# Side-chain swaps in a minibinder against an aryl-sulfate sulfotransferase

The target was an aryl-sulfate sulfotransferase from Tardiphaga.

Target sequence: MPNLRKPTKPRKQTFSRTDRTSTSVSLEDAFWEALTEIASEAGMSRLALIRRIDCDRVHFNLTSAIRVSVVEHFIAKYRSATGANGRTPS

Starting binder sequence: SNEANEFSPRDAQGFAEAFRRDPGKSAREVAREIVRRGFPYMEGEEREEFIDDIARILEEAKNA

Modelled complex:
Amino acid sequence: MPNLRKPTKPRKQTFSRTDRTSTSVSLEDAFWEALTEIASEAGMSRLALIRRIDCDRVHFNLTSAIRVSVVEHFIAKYRSATGANGRTPS
Amino acid sequence: SNEANEFSPRDAQGFAEAFRRDPGKSAREVAREIVRRGFPYMEGEEREEFIDDIARILEEAKNA
Repeated sequence: MPNLRKPTKPRKQTFSRTDRTSTSVSLEDAFWEALTEIASEAGMSRLALIRRIDCDRVHFNLTSAIRVSVVEHFIAKYRSATGANGRTPS
Repeated sequence: SNEANEFSPRDAQGFAEAFRRDPGKSAREVAREIVRRGFPYMEGEEREEFIDDIARILEEAKNA
């Protein structure tokens, strides 16, 4: 049984959307760090990643959409590492 | 104490692996456990949506 620690309080950041409205996202530090790592792997800024999620989301809540996208990324990444291994010529 | 043992989104990988190995568990049961352990502050409709989305992701990962 995993020994989960108590959650940290969400940290708020405000950013401008492409439609010029301002919005705020409150995420736990682990999700901010994960977003940074995901964005780096994809070769984009964290802001660009958030805007993509915002654009594609089906949730009414951007924060929830971000949490789902981050969790999905790590679940899908693990599957790729254990399943369909593509050959990589060097 | 100020121990920084925070739930990480990477911990979802372990739950997904456990789900894949146990065909008797439903994706929703595993998703609920993830949310219960990692997101205890989440309540209401947000919690239920998150559970449903994680369950969908787990099933997709299992079938891939």

All structures and effects on binding described here were computed by a prediction model, not measured in a laboratory.

## 1. A4P/Q13M

The first mutant changed binder A4, a loop residue with no lasting hold on the target, and binder Q13 in helix 1, which lay against target F74 and Y78. My guess from the prediction was that A4P/Q13M left binding about unchanged.

The new proline only grazed target R5, and the methionine met the same aromatic rings as the glutamine had. Binder Y41 lost its hydrogen bond to target E28. The swaps apparently added little useful contact, and the starting sequence remained the working design.

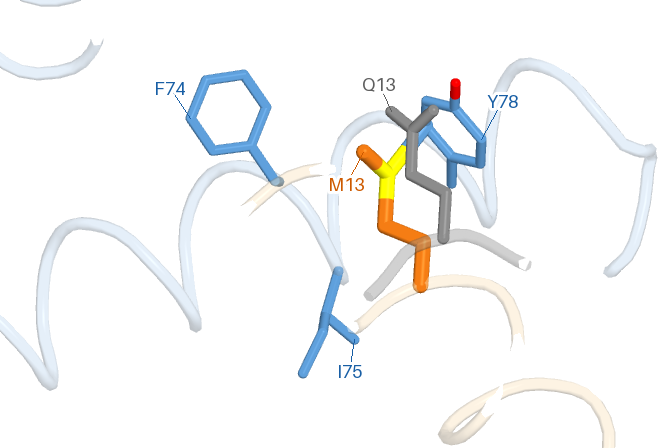
Q13M with target F74, I75 and Y78, showing the old side chain in gray, the new one in orange and target residues in blue. Here and below, any dashes link polar atoms that lie close in one sampled model; the text goes by what most predictions agree on, which may be fewer bonds.

## 2. E60R

Binder E60, in helix 3, held its negative charge close to that of target E72. With E60R, the complex was predicted to form about as readily as before.

The arginine made a salt bridge with target E72, while binder A64 lost contact with target R79. Surface salt bridges compete with water and often yield little net gain, which may have been the case here. The swap was not kept.

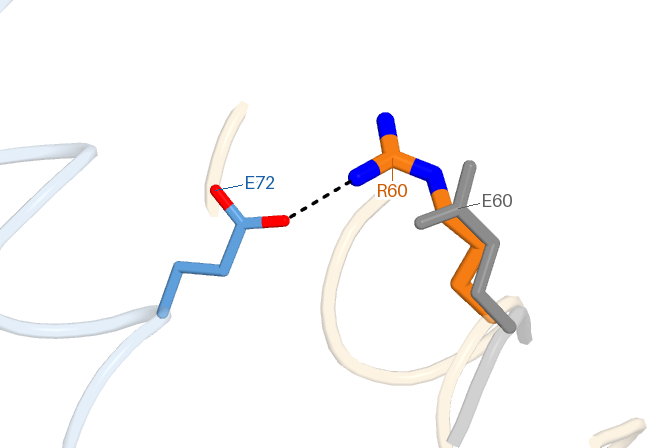
E60R beside target E72.

## 3. N2P/A12L

Binder N2 sat in the opening loop without a stable partner, and binder A12, in helix 1, touched target I75. For the binder carrying N2P/A12L, predicted association with the target was favored over that of the working design.

The proline also found no partner, but the leucine lay against target V71 and F74 in a shifted pose. Binder F39 gained contact with target E28, and binder Y41 exchanged its hydrogen bond to that glutamate for packing against target T8 and K9. Binder P9 drew away from target F31 and V70. A larger nonpolar side chain plausibly suited this hydrophobic patch, although neither swap was tested alone. Both were carried forward.

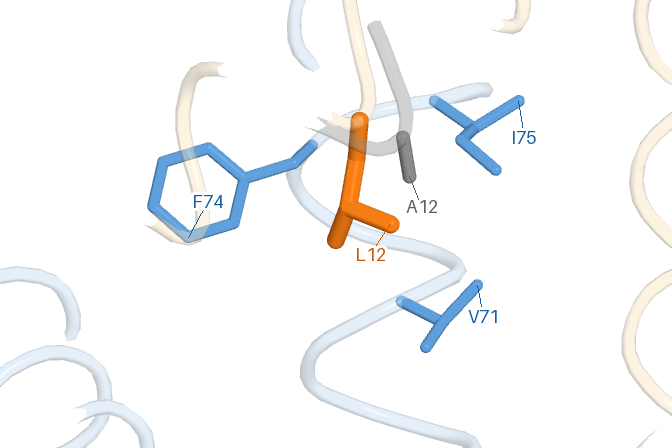
A12L with target V71, F74 and I75.

## 4. Q13E

In the new pose, binder Q13 rested against target Y78. The model's output for Q13E was essentially unaltered binding.

The glutamate only brushed target F74. Adding a charge and giving up the tyrosine contact had no clear cost, suggesting that the position contributed little in this pose. Glutamine stayed.

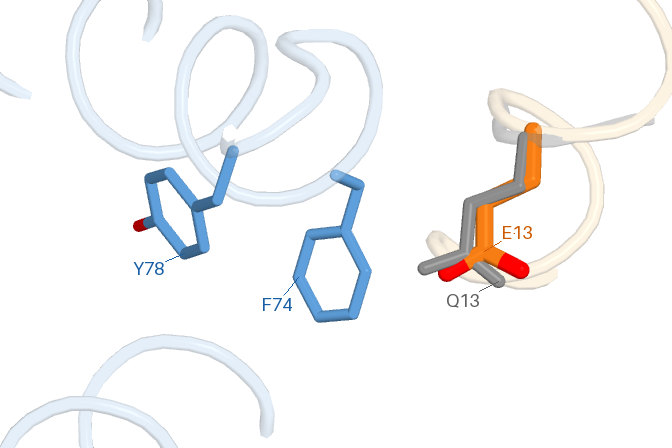
Q13E with target F74 and Y78.

## 5. I54T

Binder I54, in helix 3, was packed against target V71. The sequence containing I54T was predicted to bind the target more tightly.

The smaller, more polar threonine hardly reached that valine, but other contacts appeared. Binder F39 met target A30, binder E46 met target R67, and binder E49 formed a hydrogen bond with target S64. Binder E60 also no longer sat near the like charge of target E72. Removing bulk may have let helix 3 settle more favorably along the target. I54T joined the working design.

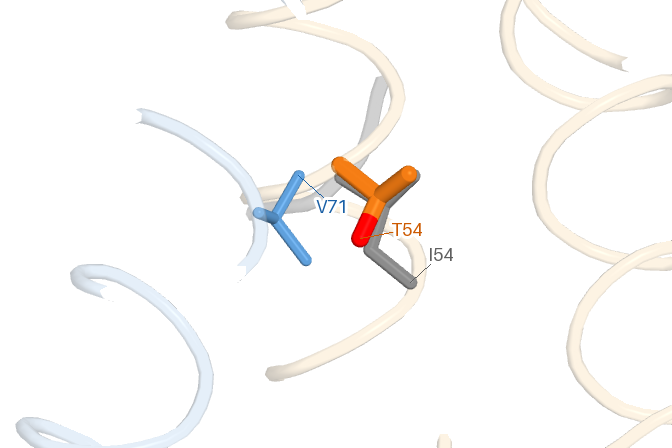
I54T beside target V71.

## 6. R10Q

Binder R10, in helix 1, made only glancing contact with target Y78. My reading of the prediction was that R10Q left binding much as it had been.

The glutamine formed a hydrogen bond with target E37, and binder E6 came against target K6. An exposed hydrogen bond largely replaces one made with water, so its benefit may have been small. Arginine was retained.

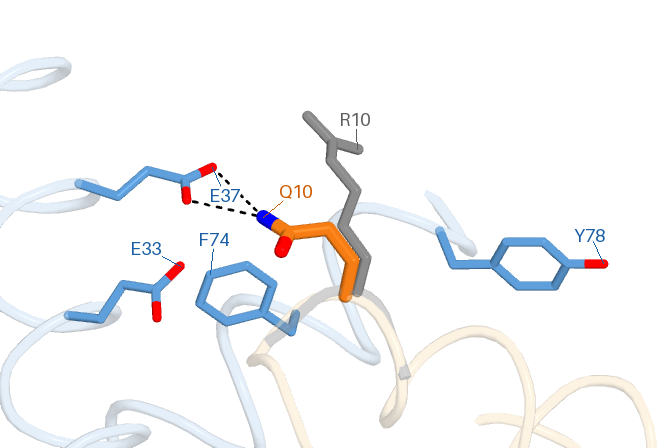
R10Q with target E33, E37, F74 and Y78.

## 7. A16L/F50Y

Binder A16, in helix 1, touched target I75, while binder F50, in helix 3, nestled among target F31, R67 and V71. If the binder underwent A16L/F50Y, its complex was expected to form far less readily.

The model could not place this mutant reliably, so there were no new contacts to interpret. Leucine may have been too bulky for the alanine's space, or the tyrosine hydroxyl may have been buried without a partner. The effects could not be separated, and both swaps were dropped.

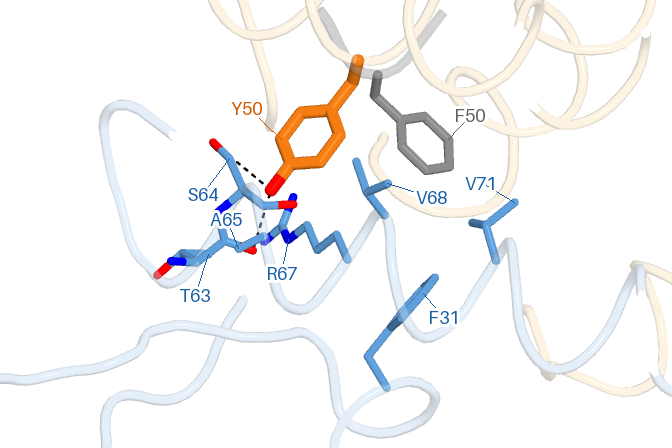
F50Y with surrounding target residues, including F31, R67, V68 and V71.

## 8. R20Y

Binder R20, in helix 1, placed a positive charge near target R79. With R20Y, computed association was on par with that of the working design.

The tyrosine lay against the target arginine. As with E60R, relieving a like-charge pairing brought no clear gain, perhaps because water already screened the repulsion. The swap was set aside.

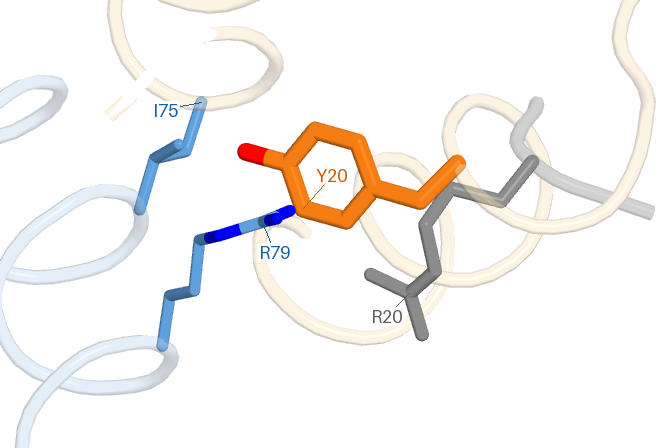
R20Y with target I75 and R79.

## 9. A4G

Binder A4, in the opening loop, now lightly brushed target K6 and P7. For A4G, the model returned about the same binding.

The glycine had no persistent target contact, which suggested that the alanine's methyl group had been doing little. The working design kept alanine.

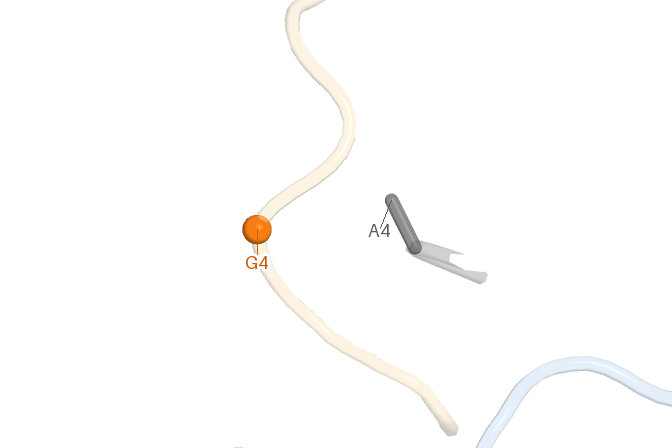
A4G, with the old binder laid onto the new pose and no target residue near enough to draw.

## 10. M42I

Binder M42, in the loop before helix 3, leaned against target R67. The sequence containing M42I bound more loosely in the prediction.

The isoleucine still touched that arginine, but contacts gained with I54T disappeared: binder F39 with target A30, binder E46 with target R67, and binder E49 with target S64. Isoleucine branches close to the backbone and may have disturbed an arrangement that flexible methionine allowed. Methionine stayed.

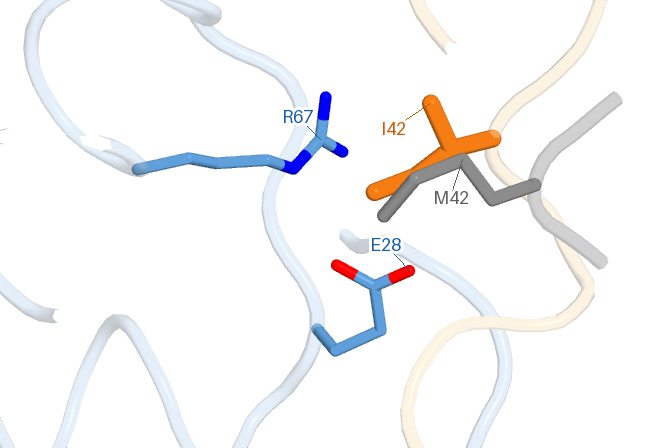
M42I with target E28 and R67.

## 11. P9A

Binder P9, early in helix 1, lay against target A30, E33, A34 and F74. My guess, based on the model, was that P9A strengthened binding.

The alanine kept only the contact with target F74, but the pose shifted. The backbones of binder N5 and F7 formed hydrogen bonds with the backbone of target K6, and binder E6 came against target T8. Removing the rigid proline ring probably freed the opening loop to pair with the target's N-terminal segment, outweighing the lost packing. P9A entered the working design.

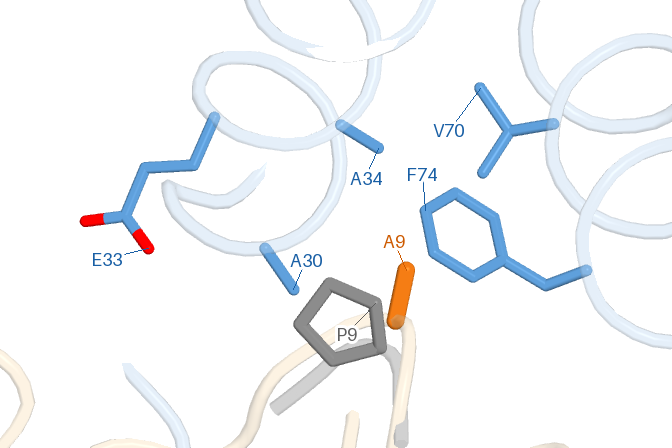
P9A with target A30, E33, A34, V70 and F74.

## 12. F7K

Binder F7, in the opening loop, rested on target R5 while its backbone bonded to target K6. With F7K, the complex was predicted to form much less readily.

The pose moved, and the lysine lay against target E37 instead. Binder R37 picked up target L4, but the backbone pairing with target K6 was lost, as was the contact between binder E6 and target T8. An aromatic ring can lie along an arginine, whereas a lysine repels it, and this may have dislodged the loop. The swap was discarded.

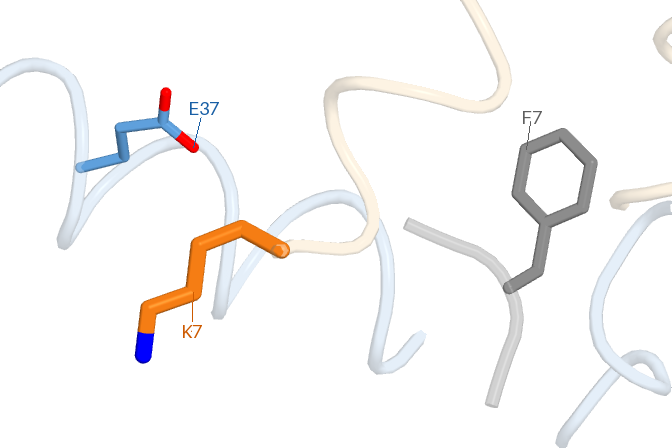
F7K beside target E37, with the old binder laid onto the new pose.

## 13. R10L

By this stage, binder R10 made a salt bridge with target E37 and leaned on target F74. For the binder carrying R10L, modelled association was strongly disfavored relative to the working design.

The leucine found no lasting partner, and binder E6 moved away from target T8, D29 and E33. Glutamine, tolerated here in the earlier pose, had been able to hydrogen bond to target E37. The position therefore seemed to need a polar tip, though not necessarily a charge. Arginine stayed.

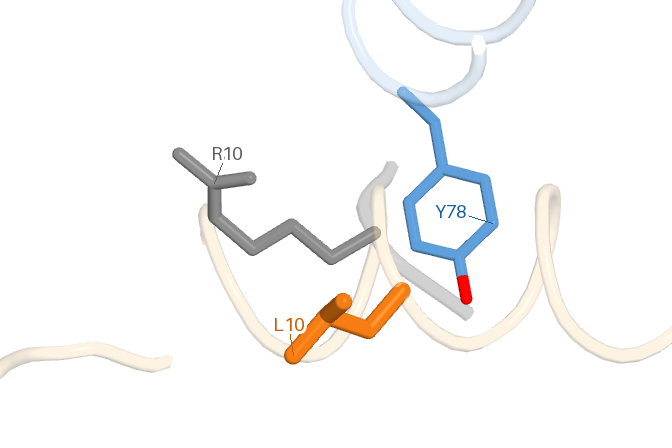
R10L with target Y78, with the old binder laid onto the new pose.

## 14. E6Y

Binder E6, in the opening loop, touched target T8 and sat near the acidic target residues D29 and E33. The model's output for E6Y was largely unaltered binding.

The tyrosine lay against target K6 and T8 and removed the like-charge pairing. Once again, such repulsion appeared to have cost little, and the swap was not adopted.

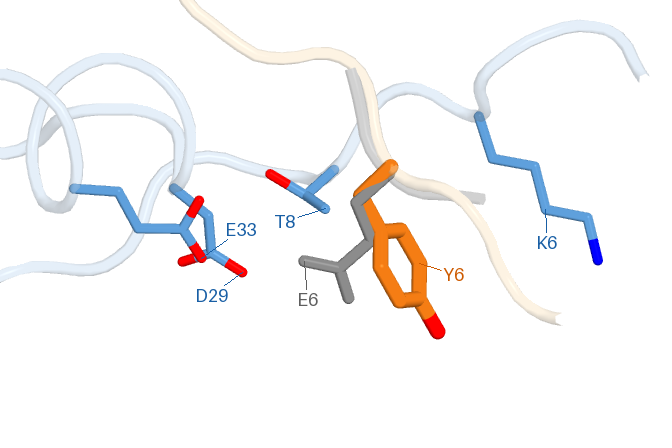
E6Y with target K6, T8, D29 and E33.

## 15. A4Y/M42Q

Both positions lay in loops: binder A4 now made a backbone hydrogen bond to target R5, and binder M42 rested on target R67. The sequence containing A4Y/M42Q was predicted to bind far more loosely.

The tyrosine had no stable contact, while the glutamine hydrogen bonded to target R67. Binder F7 gained target A30, and binder L12 gained target V70 and F74, but the opening loop lost its backbone pairing with target K6 and its contact with target T8. Those losses probably dominated, though either swap could have caused them. Neither was kept.

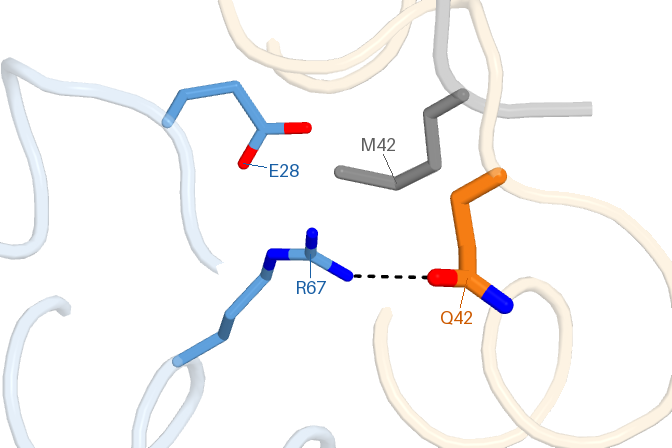
M42Q with target E28 and R67.

## 16. M42L/I57V

Binder M42 lay against target R67, and binder I57, in helix 3, spanned target V71, E72 and I75. I took the prediction to mean that M42L/I57V greatly weakened binding.

Both new side chains kept the old partners, and binder L12 gained target F74. However, binder F7 lost its backbone bond to target K6, binder D11 its salt bridge with target R5, and binder E46 its packing against target R67. Small changes in shape may have spread across the interface, but the local contacts did not explain so large an effect. The mutant was dropped.

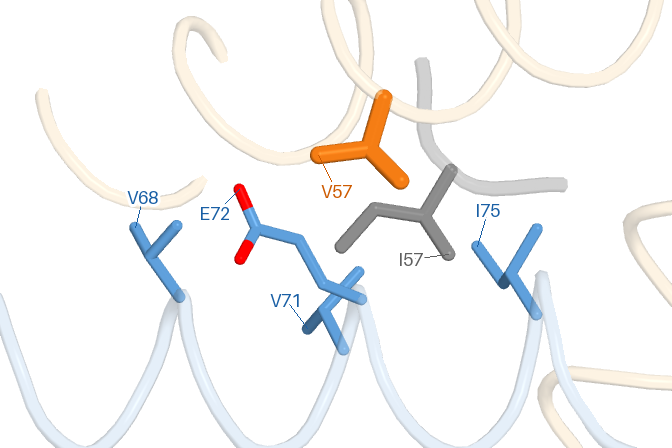
I57V with target V68, V71, E72 and I75.

## 17. Q13R

Binder Q13 now lay against target F74 and Y78 and hydrogen bonded to the backbone of that phenylalanine. If the binder underwent Q13R, its complex was expected to form less readily.

The arginine kept only target Y78. Binder N5 gained contact with target R5, but the opening loop lost its backbone pairing with target K6 and its hold on target T8. Methionine and glutamate had been tolerated in earlier poses, where glutamine made no such hydrogen bond, so the position may have become more demanding. Arginine may also simply have fitted poorly. Glutamine was retained.

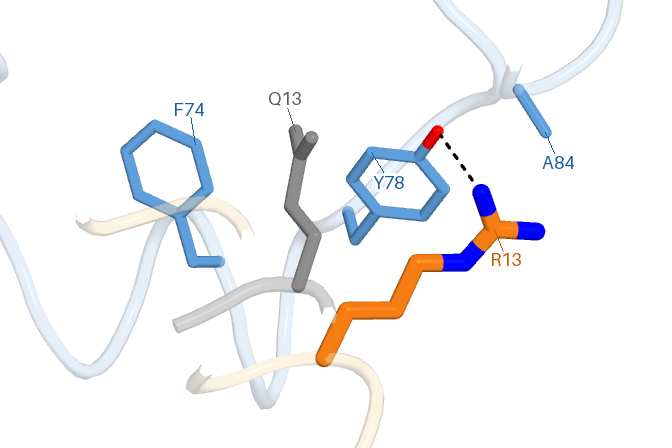
Q13R with target F74, Y78 and A84.

## What the predictions favored

The best design carried N2P/P9A/A12L/I54T. It was predicted to bind far better than the starting sequence, with a confidently modelled interface.

Final binder sequence: SPEANEFSARDLQGFAEAFRRDPGKSAREVAREIVRRGFPYMEGEEREEFIDDTARILEEAKNA

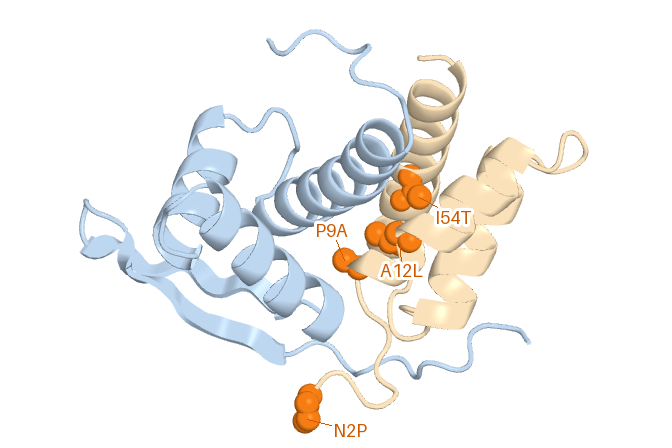
The whole final complex, with the target in pale blue, the binder in pale orange and side chains that differ from the start as orange spheres.

The predictions favored a nonpolar center, with binder L12, A16, F50, I57 and L58 covering target F31, V71 and I75. Fit seemed to matter more than bulk: leucine at binder position 12 arrived in an improved double mutant, while the smaller A9 and T54 each helped as single swaps despite making less direct contact.

Around that center, the favored design used polar side chains. Binder R10 paired with target E37, binder Q13 and E17 with target F74 and Y78, and binder E46, E49 and D53 with target R67, S64 and H59, respectively. In the loop before helix 3, aromatic binder F39 and Y41 supplied packing, and flexible M42 was preferred beside target R67. The target's N-terminal segment was held by backbone pairing from binder N5 and F7, with the F7 ring and acidic binder D11 engaging target R5.

The predictions argued against lysine at binder position 7, leucine at 10, arginine at 13 and isoleucine at 42, and against A16L/F50Y, A4Y/M42Q and M42L/I57V as pairs. Merely removing like-charge neighbors brought no clear gain. The model favored a binder that covered the hydrophobic patch while keeping its polar contacts and loops seated on the target.